Designing an antibody Fv against avian cystatin A

This site on cystatin A poses a mixed chemical problem. Greasy methionine, valine and phenylalanine side chains lie among acids, bases and exposed backbone, spread over loops, strands and helices. A binder has to cover the nonpolar patches without leaving buried polar groups unpaired.

Target sequence: MVLGNNFSGRPSSEPLHISKKFPATMMTGGLSDPKPATAEVQHLADQVKPQLESRENKTYQTFTAIIYRTQVVAGTNYFIKVQISDEYIHLKIFQALPHENQHPSLTGYQTGKTRDDPLVYF

Starting design: VH: EVQLVQSGAEVKKPGSSVKVSCKASGGSIRNYIISWVRQAPGQGLEWMGAILPRADKTNYAQKFQGRVTITADESTSTAYMELSSLRSEDTAVYYCARQSVPESPLDYWGQGTLVTVSS VL: NFMLTQPHSVSESPGKTVTISCTRSSGSIRGKAVQWYQQRPGSAPTTVIYESSNRPSGVPDRFSGSIDSSSNSASLTISGLKTEDEADYYCQSLDSSADEAIFGGGTKLTVL

Backbone model:
């Protein structure tokens, strides 16, 4: 196990990130560069909001998409940073190809994020 | 509607190989993940590996690395799974199934192919 | 890889409610998609719950799925139990670090 430096250069006693094998992109394409959220991305987030609220047993008064990344699959995976307060949630949303006429799917999410936490594959 | 039709049952001797086919009708396999899952008699489901044909990318469960080869022929909409160096514990029903993304359910399953390994 | 642990079997009377658990051994289940499959003898599995709590078209609303982050588990709940619900049930989730599908060991549901 390689004990390596994090981005700040300090040694770490924890397993290095190299313990991650073939993340994210093994079966599918890579993530796009981050982009500012659009009205269309906000609409996509709003379509999955009820699923997130049910899963978290919460109601969010603020649910503002800030930035997003996309990944080409059999459709599109969207990774969206959503502001809920001074906290953030990262959403993963799968949108199938148009001819399949499927509603967007909330396939994953991460809570407890900050404005500066990067959108990464998860 | 998409249907996955698999090749027929096989009886094999230990040490040999088997190649099971999985033909999709009603759509191309190019943009979808085709996963292979096996089930030994009376046992649970065990994921073996998958292919995404458009990217020619495969992924194999660690247990089967080195023994399994998964391929696809887009022109015939057919995926194949070959398992080599067969042992008696490889006796199982082998399923193919389609997924949109790794996080999606396996929603379209083939009928299963019984492979019996006996001496 | 993590493991998904299910009870080996559960049983309950018609009309009652049963819950099948699926506990993740490492890493948080919170925010992860969990699928549930039903398998009758001699047949391929079919999806009864996807993305932890969604029902595919044609699956009765007496099937429901949930996540309990505190116990790091998912649950399949079947209310109004019917004899045709007698089957094996598997949970499944992705190990995203390796892009591998992980299945639970399966639960045999008996309706007495």
């Amino acid at each position: 196990m390689v004990l390596g430096n994090n981005f700040s250069g300090r040694p770490s006693s924890e397993p290095l990130h190299i313990s991650k094998k073939f993340p994210a992109t093994m079966m599918t394409g890579g993530l796009s560069d981050p982009k500012p959220a659009t009205a269309e991305v906000q609409h996509l987030a709003d379509q999955v909001k009820p699923q997130l609220e049910s899963r978290e047993n919460k109601t969010y008064q603020t649910f503002t998409a800030i930035i997003y990344r996309t990944q080409v699959v059999a459709g599109t995976n969207y990774f969206i940073k959503v502001q809920i307060s001074d906290e953030y949630i990262h959403l993963k949303i799968f949108q199938a190809l148009p001819h399949e006429n499927q509603h967007p799917s909330l396939t994953g999410y991460q809570t407890g994020k900050t404005r500066d936490d990067p959108l990464v594959y998860f | 509607e998409v249907q996955l039709v698999q090749s027929g049952a096989e009886v094999k001797k230990p040490g040999s190989s088997v190649k099971v086919s999985c033909k999709a009708s009603g759509g191309s396999i190019r943009n979808y993940i085709i996963s292979w899952v096996r089930q030994a008699p009376g046992q649970g489901l065990e994921w073996m590996g998958a292919i995404l044909p458009r990217a020619d990318k495969t992924n194999y469960a660690q247990k089967f690395q080195g023994r399994v080869t998964i391929t696809a022929d887009e022109s015939t909409s057919t995926a194949y799974m070959e398992l080599s160096s067969l042992r008696s514990e490889d006796t199982a029903v082998y399923y193919c199934a389609r997924q949109s993304v790794p996080e999606s359910p396996l929603d379209y399953w083939g009928q299963g192919t019984l492979v019996t390994v006996s001496s | 890889n993590f493991m998904l642990t299910q009870p080996h079997s559960v049983s309950e009377s018609p009309g009652k409610t049963v819950t099948i658990s699926c506990t993740r051994s490492s890493g948080s289940i919170r925010g992860k998609a969990v699928q549930w499959y039903q398998q009758r003898p001699g047949s391929a599995p079919t999806t009864v719950i996807y993305e932890s709590s969604n029902r595919p078209s044609g699956v009765p609303d007496r099937f429901s799925g949930s996540i309990d982050s505190s116990s790091n588990s998912a649950s399949l709940t079947i209310s109004g139990l019917k004899t045709e619900d007698e089957a094996d049930y598997y949970c499944q989730s992705l190990d995203s670090s390796a892009d591998e599908a992980i299945f639970g060991g399966g639960t045999k549901l008996t309706v007495l």

Every structure and binding outcome here comes from computation, not experiment. Binder residues carry H: (heavy chain) or L: (light chain), and target residues have no prefix. Numbering is sequential along each chain and follows no antibody scheme. Each design builds on the working design, meaning the best so far.

1. Does L:Asn54Lys, at a CDR-L2 residue that just grazes the target's Gln51, give a tighter or a looser binder than the starting design? Far looser, the prediction says. The variant cannot be placed reliably on the target, so no contacts explain the loss, though a longer, charged side chain may fit poorly beside this helix.

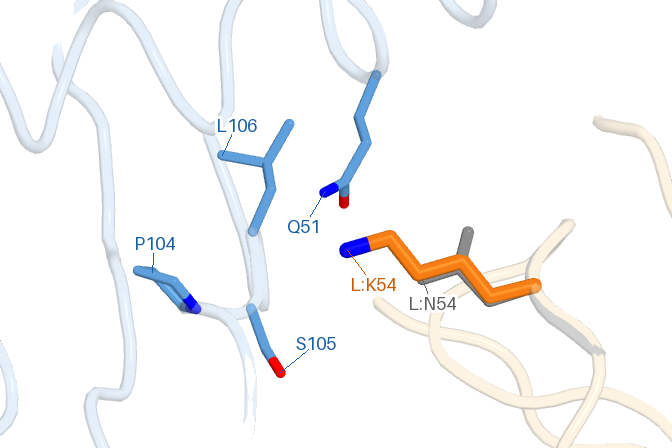
L:Asn54Lys is overlaid on the earlier pose near Gln51, Ser105 and Leu106, with the old side chain gray, the new one orange and target residues blue. These views use one predicted model apiece and draw its polar contacts as dashes; the discussion ignores those that don't recur across predictions.

2. True or false: H:Ala50Lys, at a CDR-H2 residue in faint contact with Met27, would cost some binding. True, and the predicted loss is large. No dependable binding geometry emerges. Perhaps a space that suits a methyl group cannot take a long, charged chain.

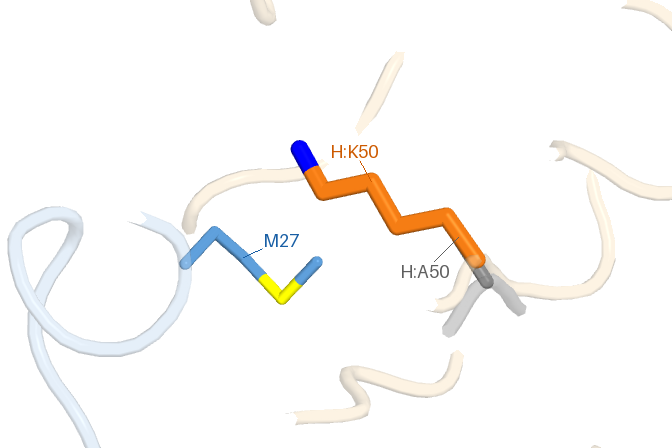
H:Ala50Lys is shown with the target's Met27.

3. H:Arg54 in CDR-H2 hydrogen-bonds to the backbone of Val72 and Val73 and rests against Val73. If we introduce H:Arg54Phe, should the binder improve? No, expect a steep decline. The variant's placement is uncertain, but phenylalanine's ring cannot donate those hydrogen bonds, which plausibly accounts for the drop.

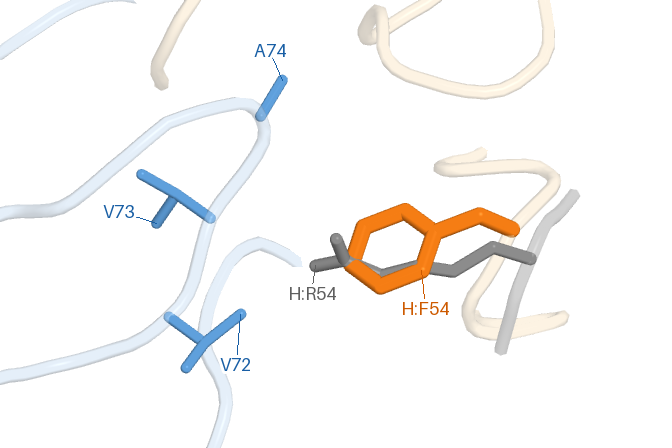
H:Arg54Phe is shown with Val72, Val73 and Ala74.

4. Neighbouring H:Ala55 has no lasting contact with the target. Is H:Ala55Arg likely to hurt the interaction? No, it is predicted to help, and it enters the working design. The arginine hydrogen-bonds to the backbone of Met26 and Met27 and lies against Thr28 and Gly29. H:Lys57 now meets Met27, while H:Asn59 loses touch with Met26. Arginine's reach and multiple donors probably suit this loop's exposed carbonyls.

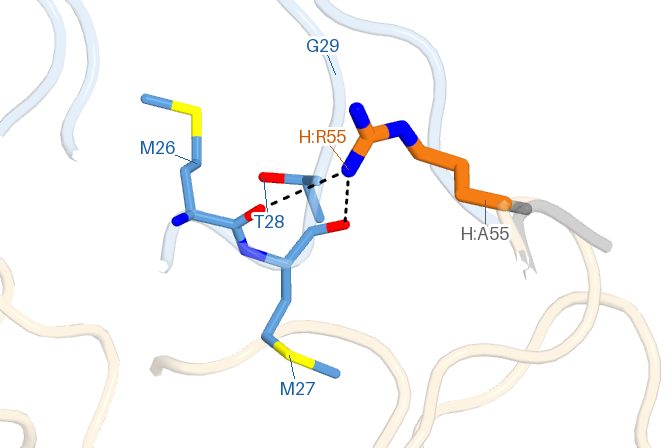
H:Ala55Arg is shown with the target loop from Met26 to Gly29.

5. H:Tyr32 in CDR-H1 touches Ala74 and hydrogen-bonds to Glu100. L:Arg30 in CDR-L1 forms a salt bridge with Glu56 and contacts Thr111, close to the like charge of Lys58. Does binding get worse or better with H:Tyr32Ser + L:Arg30Gly? Much worse, by prediction, and no trustworthy complex results. Shortening both side chains probably removes useful contacts, but their shares cannot be separated.

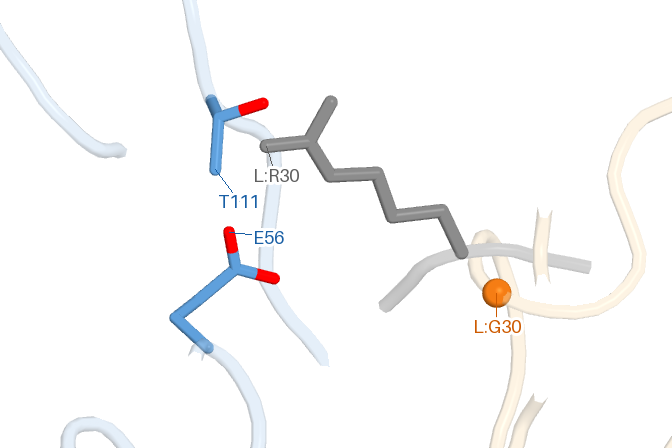
L:Arg30Gly is overlaid on the earlier pose beside Glu56 and Thr111.

6. H:Arg55 holds the backbone of Met26 and Met27, and H:Lys57 leans on Met27. What is the expected outcome of H:Arg55Lys + H:Lys57Leu? Greatly diminished binding is expected. The modelled arrangement is too uncertain to read. Lysine keeps the charge at H:55 but may not reproduce arginine's hydrogen bonds, although the leucine could equally be responsible.

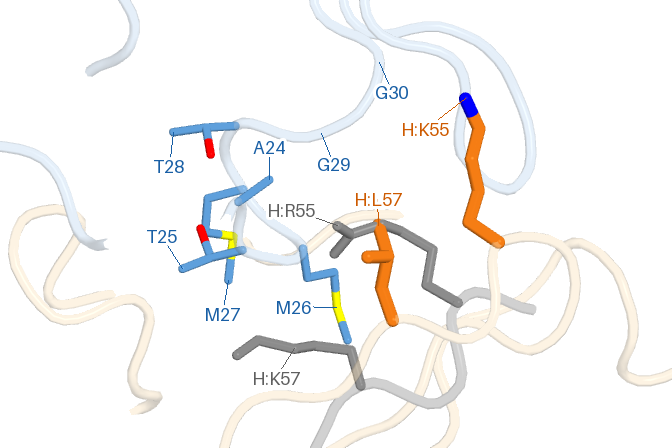
H:Arg55Lys + H:Lys57Leu is shown with target residues Ala24 to Gly30.

7. Is the binder tighter or looser with L:Arg30Gln, which replaces the arginine that pairs with Glu56 and touches Thr111? Looser, as computed, so the arginine stays. Glutamine still hydrogen-bonds to Glu56, but the salt bridge and the Thr111 contact disappear. These apparently outweigh any relief from removing a positive charge near Lys58.

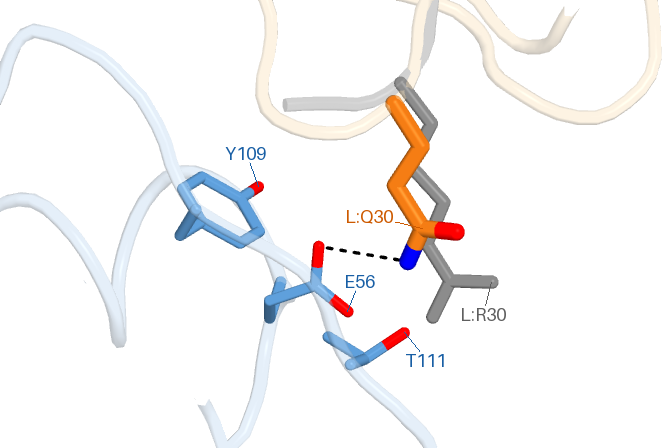
L:Arg30Gln is shown with Glu56, Tyr109 and Thr111.

8. H:Lys57 lies against Met27, while L:Arg30 engages Glu56 and Thr111. True or false: H:Lys57Met + L:Arg30Lys would cost some binding. True, predicted binding falls sharply. With no reliable structure, the cause remains open. Keeping a positive charge at L:30 does not protect this pair, but neither mutation is tested alone.

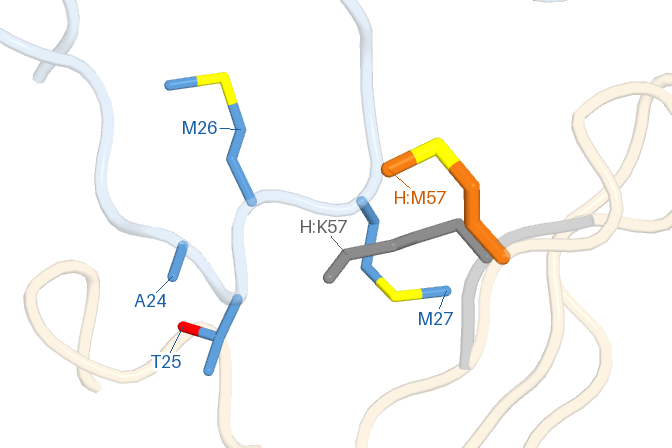
H:Lys57Met is overlaid on the earlier pose beside target residues Ala24 to Met27.

9. H:Ser100 in CDR-H3 touches Phe94. L:Asp99 in CDR-L3 hydrogen-bonds to the Met27 backbone and to Tyr121, against which it also rests. If we introduce H:Ser100Arg + L:Asp99Glu, should the binder improve? Yes, improvement is expected, and both mutations are carried forward. The arginine keeps the Phe94 contact, adding a salt bridge with the target's Glu100 and a hydrogen bond to the Ala74 backbone. The glutamate leaves Tyr121, keeps the Met27 backbone bond, settles against Met26 and Met27, and hydrogen-bonds to Thr28. Extra reach may help at either position or both.

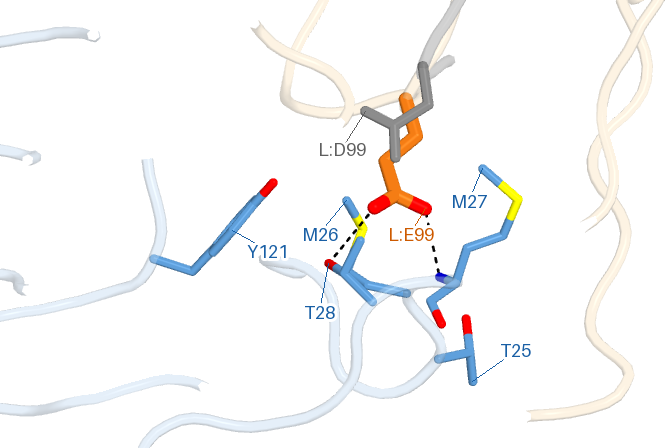
L:Asp99Glu is shown with Met26, Met27, Thr28 and Tyr121.

10. In the working design, L:Glu51 of CDR-L2 hydrogen-bonds to Ser105 and, through its own backbone, to the target's Arg55. Is L:Glu51Pro likely to hurt the interaction? No, modelled binding improves, and the proline is kept. Its backbone hydrogen-bonds to Ser105 and its ring sits against Thr107. Elsewhere, hydrogen bonds appear between H:Glu103 and Asn77, the L:Ile29 backbone and Arg55, and L:Arg30 and Thr111, while L:Glu99 loses its bond to Thr28. Proline may hold the loop in a shape that seats the wider interface better.

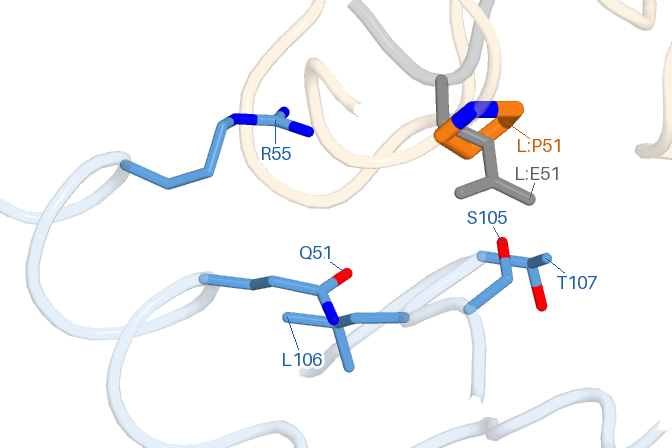
L:Glu51Pro is shown with Gln51, Arg55 and Ser105 to Thr107.

11. H:Arg54 now hydrogen-bonds only to the Val72 backbone. Does binding get worse or better with H:Arg54Thr? Worse, according to the prediction, so the working design stands. Threonine makes no persistent target contact, probably because it is too short. H:Arg55 and H:Asn59 gain contacts with Thr28 and Met27 respectively, and L:Glu99 regains its Thr28 bond, but L:Arg30 loses its bond to Thr111. The gains seem insufficient to replace the arginine.

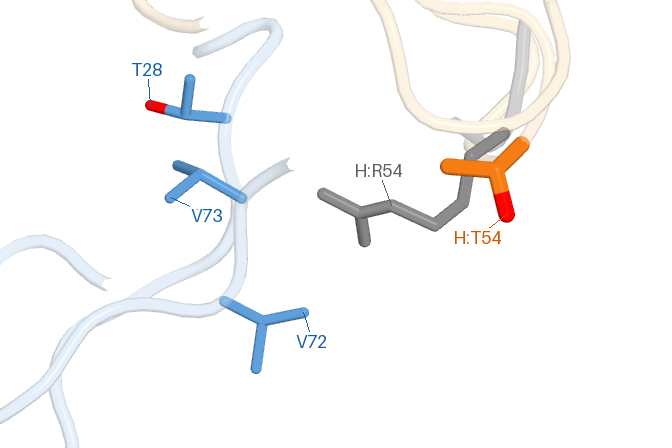
H:Arg54Thr is shown with Thr28, Val72 and Val73.

12. H:Arg55 lies along the loop from Met26 to Gly29. L:Ser52 touches Leu106 and uses its backbone to bond with Gln51 and the Leu106 backbone. What is the expected outcome of H:Arg55Ala + L:Ser52Asn? A large drop in computed binding. The alanine merely brushes Met27. The asparagine bonds to Gln51, the target's Arg55 and the Leu106 backbone, but the binder shifts, and the backbone pairings of L:52 with Leu106 and L:Ala33 with Thr107 are lost. Design 4 suggests that removing the arginine contributes, while the asparagine's share is unknown.

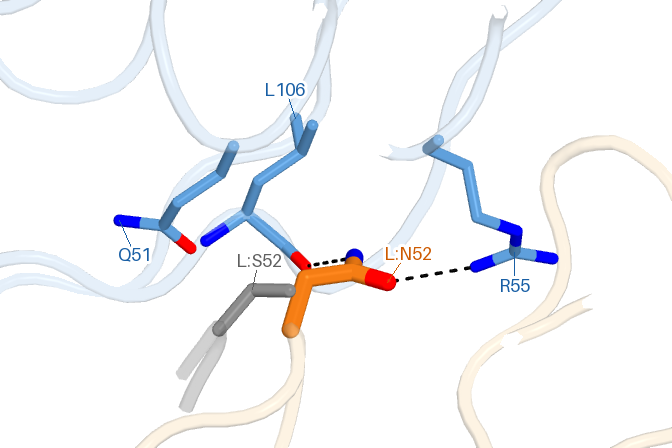
L:Ser52Asn is shown with the target's Gln51, Arg55 and Leu106.

13. H:Asn31 in CDR-H1 only skims Ala74. Does H:Asn31Val make a tighter or a looser binder? Neither: predicted affinity about matches the working design, and the mutation is not kept. Valine makes fuller contact with Ala74, but this small nonpolar patch seems to add little.

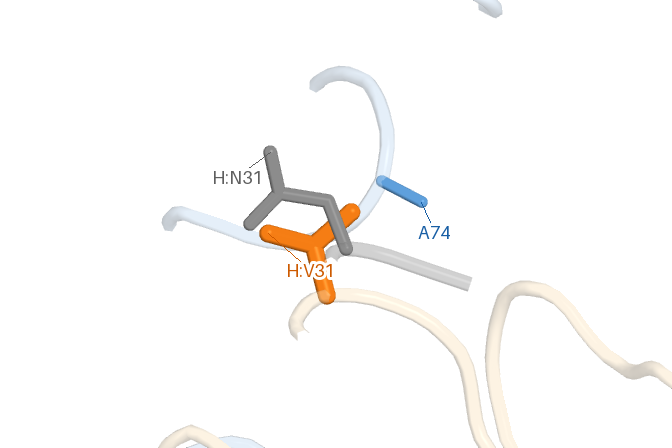
H:Asn31Val is shown with Ala74.

14. H:Arg55 bonds to the Met26 and Met27 backbone and covers Met27 to Gly29. True or false: H:Arg55Asn would cost some binding. True, a loss is predicted. Asparagine retains only the hydrogen bond to the Met27 backbone, which suggests that a short donor cannot span this loop as arginine does.

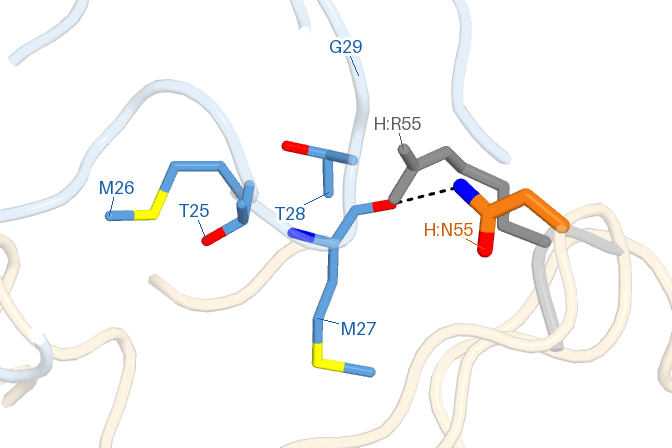
H:Arg55Asn is shown with target residues Thr25 to Gly29.

The best overall is design 10, which carries H:Ala55Arg + H:Ser100Arg + L:Glu51Pro + L:Asp99Glu. It is predicted to bind far better than the start, and its interface is modelled with confidence.

Final design: VH: EVQLVQSGAEVKKPGSSVKVSCKASGGSIRNYIISWVRQAPGQGLEWMGAILPRRDKTNYAQKFQGRVTITADESTSTAYMELSSLRSEDTAVYYCARQRVPESPLDYWGQGTLVTVSS VL: NFMLTQPHSVSESPGKTVTISCTRSSGSIRGKAVQWYQQRPGSAPTTVIYPSSNRPSGVPDRFSGSIDSSSNSASLTISGLKTEDEADYYCQSLDSSAEEAIFGGGTKLTVL

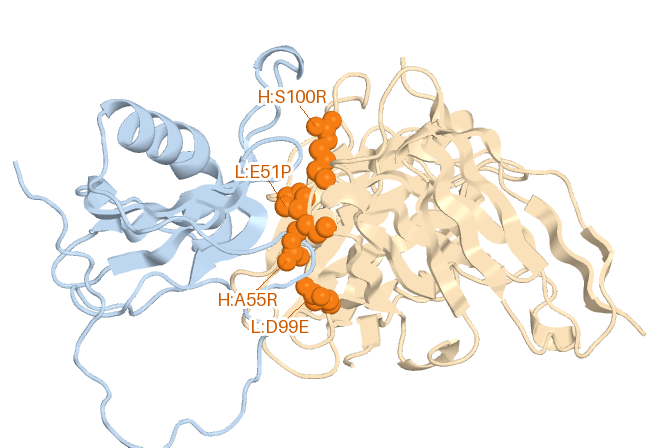
The whole final complex is shown with the target pale blue, the binder pale orange and the side chains that differ from the start as orange spheres.

For this target, the predictions favor long hydrogen-bond donors facing exposed backbone: arginine at H:55 for Met26 and Met27, and at H:54 for Val72. They also favor arginine at L:30, opposite Glu56, and the combination of H:Arg100 by Glu100 with L:Glu99 by the methionine loop, which is supported only as a pair.

Along the strand from Ser105 to Tyr109, they favor proline at L:51, with backbone pairing from L:Gly31, L:Ala33 and L:Ser52 intact. In the final model, H:Ile33 and H:Leu52 give Met27 nonpolar cover, H:Val101 does the same for Val73 and Phe94, and H:Glu103 pairs with Lys92, although no mutation tests these heavy-chain residues.

The predictions argue against lysine at H:50 or L:54 and against replacing the arginines at H:54, H:55 or L:30. H:Tyr32, H:Lys57 and L:Ser52 are changed only within pairs that fare poorly, so keeping them is the cautious choice.